# Substitutions in a nanobody against a YopX domain protein

Target, YopX protein domain-containing protein: MIPKFRYWSNALQKVADVIAINFIKNEVTILPESTGYIVPLNEEYLMQSTGLFDKNGTEIFEGDIIKMRFPMDRRFIGRFKVIKDPVSPRIGLLDESLTTEVYDLYNYMPDYYEVAGNVFEEVVG

Starting nanobody, numbered sequentially along the chain: QVQLVESGGGLVQVGGSLRLSCVVSGSVLRNYVMGWYRQAPGKRREMVADINTYGITKYAGSVKGRFTISRDNAKKTSYLQMNNVKPEDTGVYYCRLLQIRYYWGQGTQVTVSS

All structures and binding changes described here are computational predictions, not experimental observations.

## V33F

Binder V33, in CDR1, rests against target T100. With phenylalanine there, the design scores far below the starting nanobody, our initial template. It cannot be placed on the target with confidence, perhaps because the ring is too large for the site.

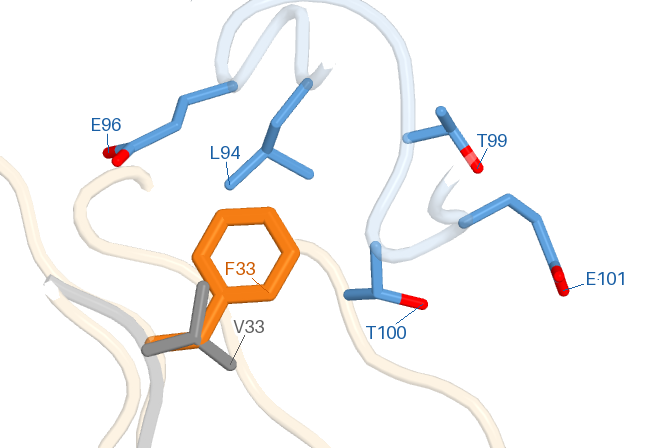
V33F near target E96 and T100, with the old side chain gray, the new one orange and target residues blue. The close-ups each come from a single predicted structure, whose polar contacts are dashed; the description keeps to bonds found in a majority of the models.

## Q99Y

In CDR3, Q99 hydrogen-bonds through its backbone to target K81. Tyrosine leaves predicted binding about the same, and the template is unchanged. The bond survives, as one would expect of a main-chain interaction.

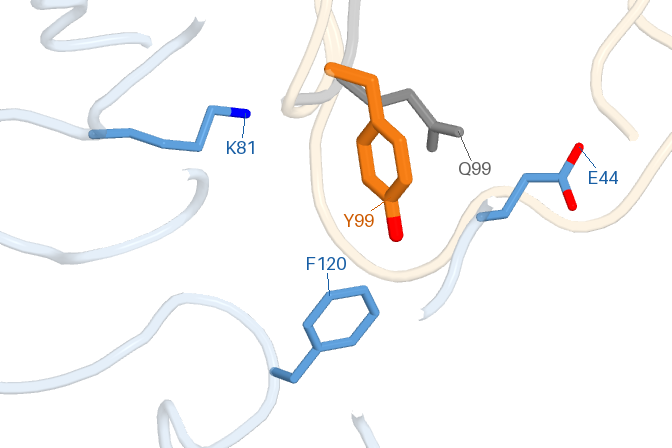
Q99Y with target E44, K81 and F120.

## Y102K

This design puts lysine in place of CDR3's Y102, which lies against target D85. The predicted effect is negative. No reliable pose emerges, but aromatic packing may matter more here than a charge opposite the aspartate.

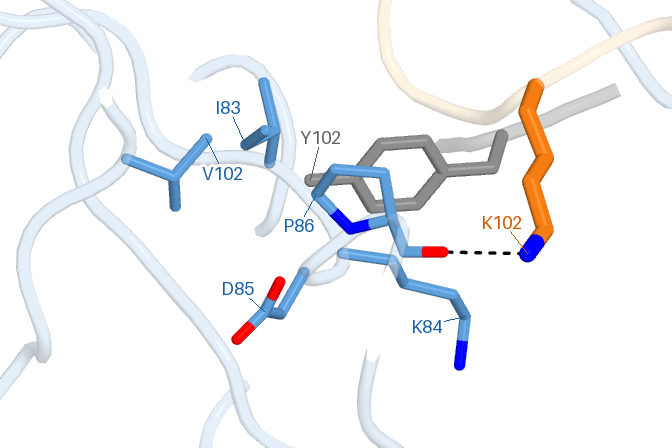
Y102K beside target K84, D85 and P86.

## Y32G

Y32 in CDR1 only grazes target E96. Glycine is predicted to stabilize the complex, and this design becomes the template. G32 itself makes little contact, but binder V28 now reaches target Y45 and F120, and binder I100 meets target V119, while binder N31 loosens its hold on target K81 and E96. Removing the ring probably lets CDR1 settle differently.

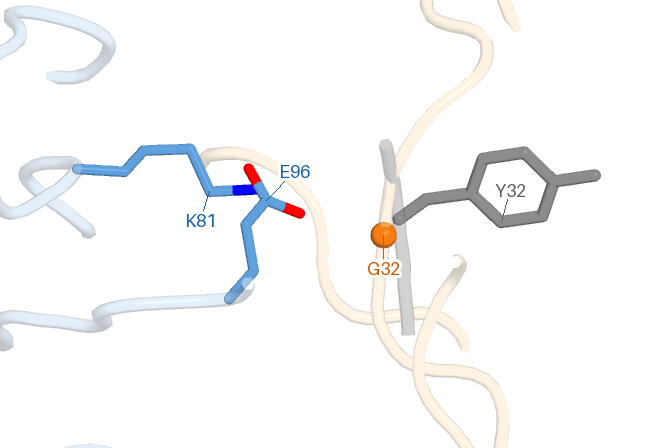
Y32G with target K81 and E96.

## Y103R

Y103 in CDR3 both packs against and hydrogen-bonds to target E44. The arginine design is predicted to bind far worse and has no dependable pose. A possible salt bridge apparently cannot replace a ring that supplies a packing surface and a hydroxyl together.

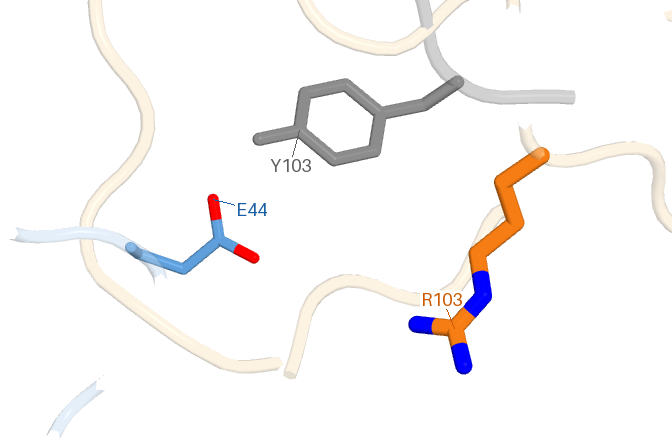
Y103R laid onto the earlier design's pose, beside target E44.

## R30F

CDR1's R30 leans on target V124. Phenylalanine scores far below the template. The ring hardly reaches V124, and although binder I100 gains target F120, binder V28, L29 and Q99 lose their respective contacts with target F120, V119 and K81. The flexible arginine may help the neighboring residues sit properly.

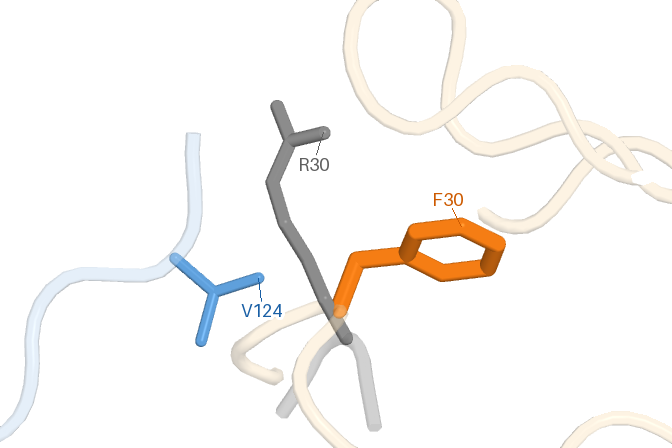
R30F next to target V124.

## N31Y

In the template, binder N31 only brushes target E96 and V124. The predicted effect of tyrosine is neutral, so asparagine stays. The ring does pack against V124, but that contact seems to be worth little.

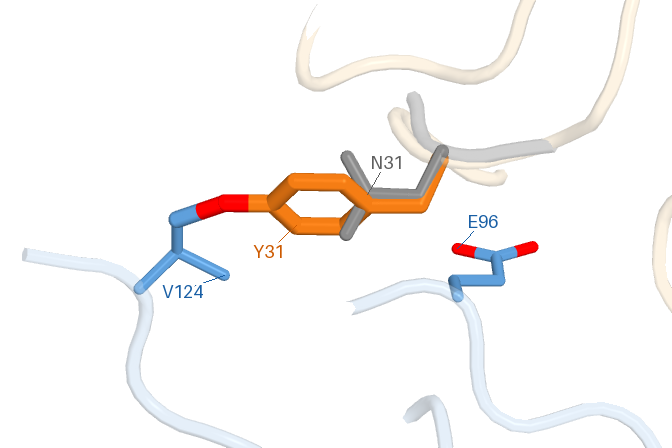
N31Y with target E96 and V124.

## L98S

L98 in CDR3 makes a hydrophobic contact with target I83. Serine is predicted to destabilize the complex. It scarcely reaches target I83 or P86, and the bond from binder Q99 to target K81 disappears. New CDR2 contacts with target E96 apparently do not make up for the lost nonpolar bulk.

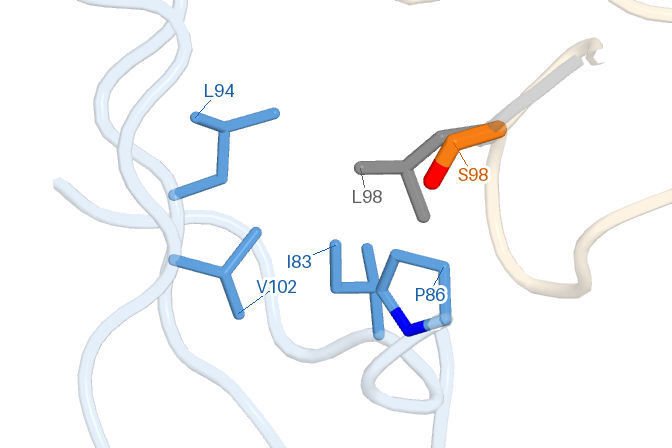
L98S among target I83, P86, L94 and V102.

## V33S

Here serine replaces binder V33, which sits against target T100. The design scores below the template. S33 only skims target T99, and binder N52 loses its bond to that residue's backbone and its packing on target T100. Serine is probably too small and polar to fill valine's place.

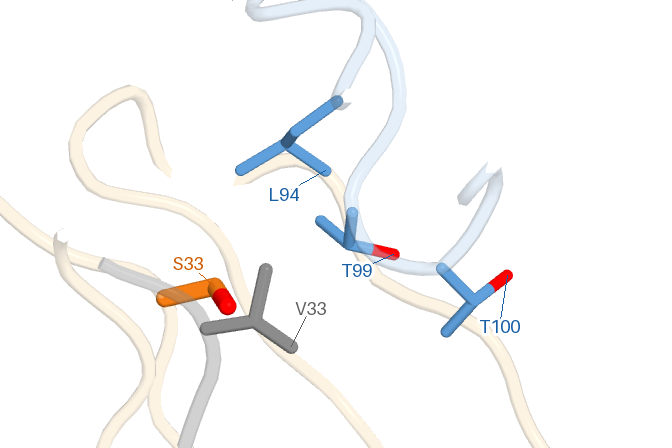
V33S with target L94, T99 and T100.

## N52S

N52 in CDR2 hydrogen-bonds to the backbone of target E96 and T99 and touches target T100. With serine, the design is predicted to bind better, and the substitution joins Y32G in the template. S52 keeps the E96 backbone bond and packs against that residue, as binder V33 now does, while binder T53 adds hydrogen bonds to it. The shorter side chain likely lets CDR2 close around the glutamate.

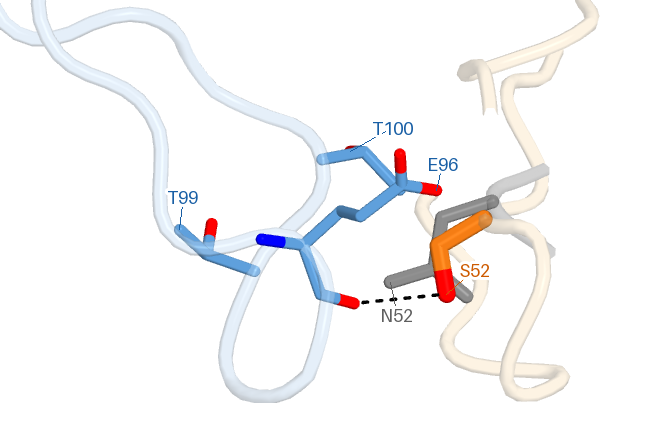
N52S beside target E96, T99 and T100.

## N31P

Binder N31 now lies at the fringe of target K81 and E96. Proline has a negative predicted effect. It makes no lasting contact, and binder G32 and S52 lose their bonds to target E96, although other CDR2 bonds form. Since tyrosine is tolerated here, proline's constrained backbone is the likelier problem than the loss of asparagine.

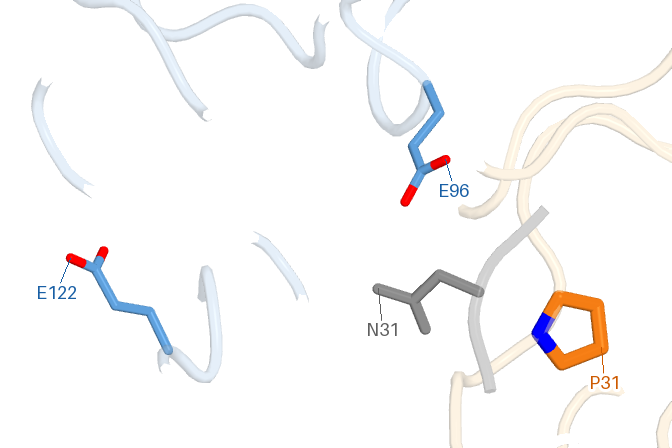
N31P with target E96 and E122.

## Y54H

CDR2's Y54 lies across target E96 and S97. Histidine scores below the template. It retains only S97, and binder V33 also loses target E96, suggesting that the smaller ring covers this loop less well.

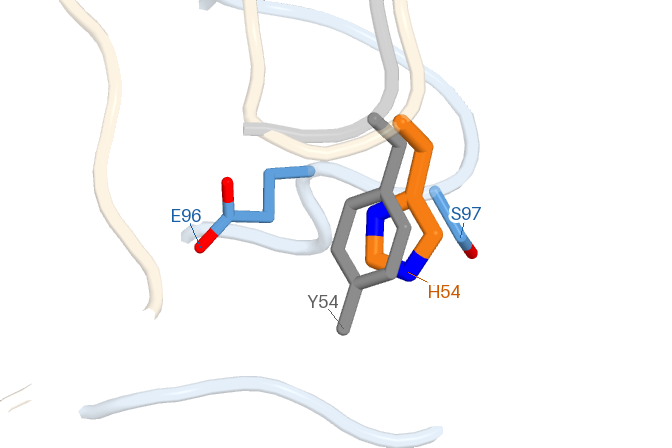
Y54H beside target E96 and S97.

## G32A

In the current template, the backbone of binder G32 hydrogen-bonds to target E96. Alanine is predicted to destabilize the complex greatly. That bond is lost, binder V28 leaves target E44, Y45 and F120, and binder N31 regains its starting contacts. A single methyl group seems enough to push CDR1 back toward its original arrangement.

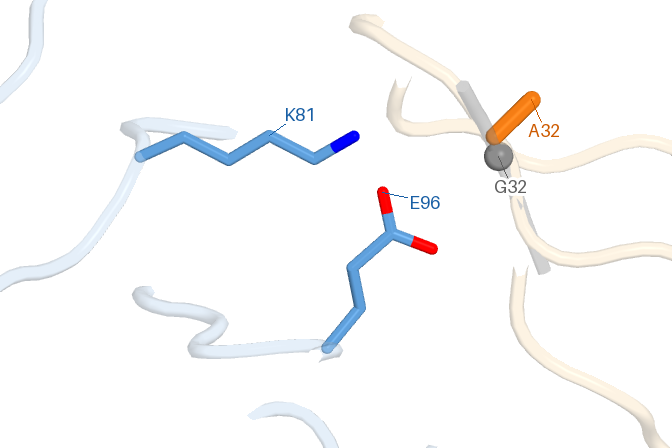
G32A near target K81 and E96.

## V33R

Binder V33 now touches both E96 and T100 of the target. With arginine, the design scores far below the template. R33 hydrogen-bonds to the target backbone at D95, E96 and L98, but binder G32 loses target E96 and binder D50 loses target T100. Accommodating the long side chain probably costs more than its bonds return.

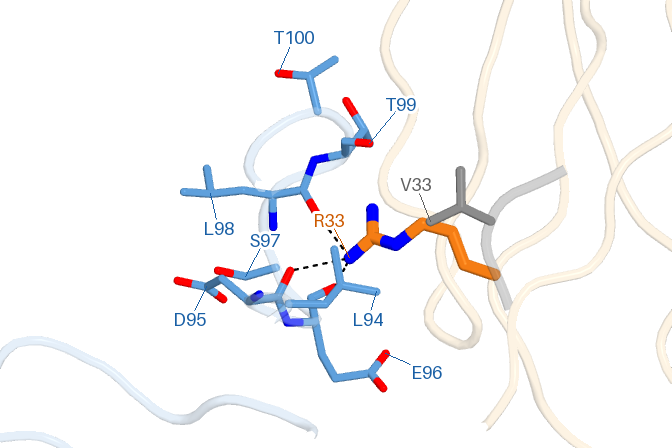
V33R along target L94 through T100.

## G32S

Serine takes the place of binder G32, whose backbone bonds to target E96. The predicted effect is strongly negative. This time the bond survives, yet binder V28 again loses target E44, Y45 and F120. Taken with alanine and tyrosine, this suggests that glycine matters for the loop shape it permits, more than for that one bond.

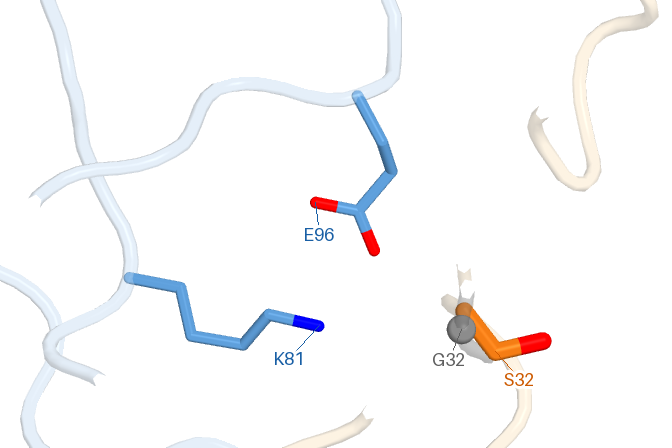
G32S with target K81 and E96.

## V33N

This design swaps binder V33, packed against target E96 and T100, for asparagine. It is predicted to bind much worse. N33 makes only glancing contacts, and the backbones of binder G32 and T53 lose their bonds to target E96. With larger, smaller and similarly sized polar replacements all scoring below valine, the site appears to need a compact hydrophobic group.

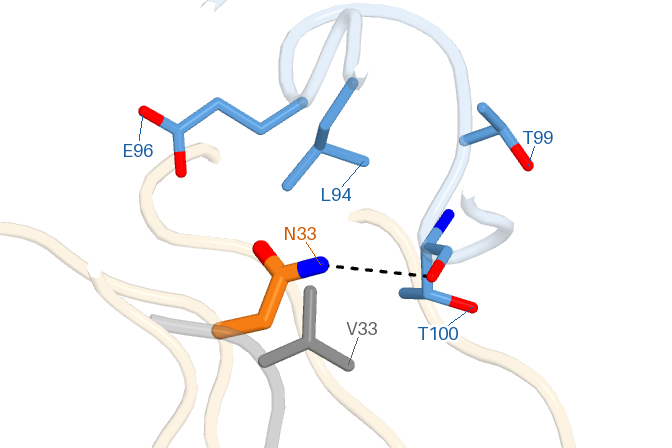
V33N among target L94, E96, T99 and T100.

## I100T

I100 in CDR3 packs against target E62, G63, K81 and V119. Threonine scores above the template and is kept. Binder T100 still packs against target E62 and G63, adds a hydrogen bond to E62, and pairs backbone to backbone with target K84. Binder R101 also gains a bond to the backbone of target E43. Threonine likely suits the site because it preserves the branched shape while offering the carboxylate a hydroxyl.

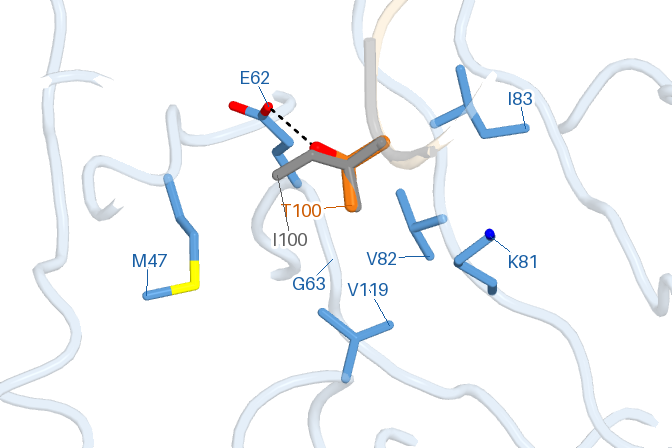
I100T with target E62, G63, K81 and V119.

## Y32G+N52S+I100T

The best design carries these three substitutions. It is predicted to bind far better than the starting nanobody, and its interface is modelled with confidence.

Final sequence: QVQLVESGGGLVQVGGSLRLSCVVSGSVLRNGVMGWYRQAPGKRREMVADISTYGITKYAGSVKGRFTISRDNAKKTSYLQMNNVKPEDTGVYYCRLLQTRYYWGQGTQVTVSS

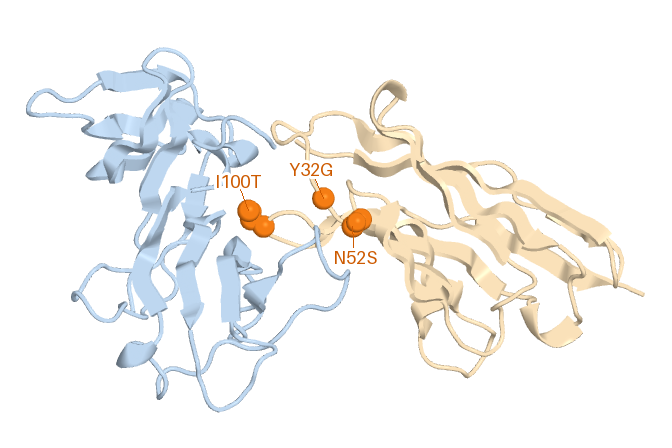
The whole final complex, with the target pale blue, the binder pale orange and the side chains that differ from the start as orange spheres.

Along the target loop from E96 to T100, the predictions favor a close fit from the binder: compact, hydrophobic valine at 33, a small hydrogen-bonding serine at 52, and tyrosine over histidine at 54. In CDR1 they favor arginine over phenylalanine at 30, and glycine at 32, which appears to let V28 join L29 on the target's Y45, V119 and F120 patch.

In CDR3, they favor hydrophobic leucine at 98 against target I83, threonine at 100 beside target E62, and tyrosines at 102 and 103 against target D85 and E44. Binder positions 31 and 99 accept tyrosine without predicted gain. The choices to avoid, on this evidence, are a side chain at 32, proline at 31, bulky or polar residues at 33, serine at 98, and trading the tyrosines at 102 and 103 for basic residues merely because the target is acidic there.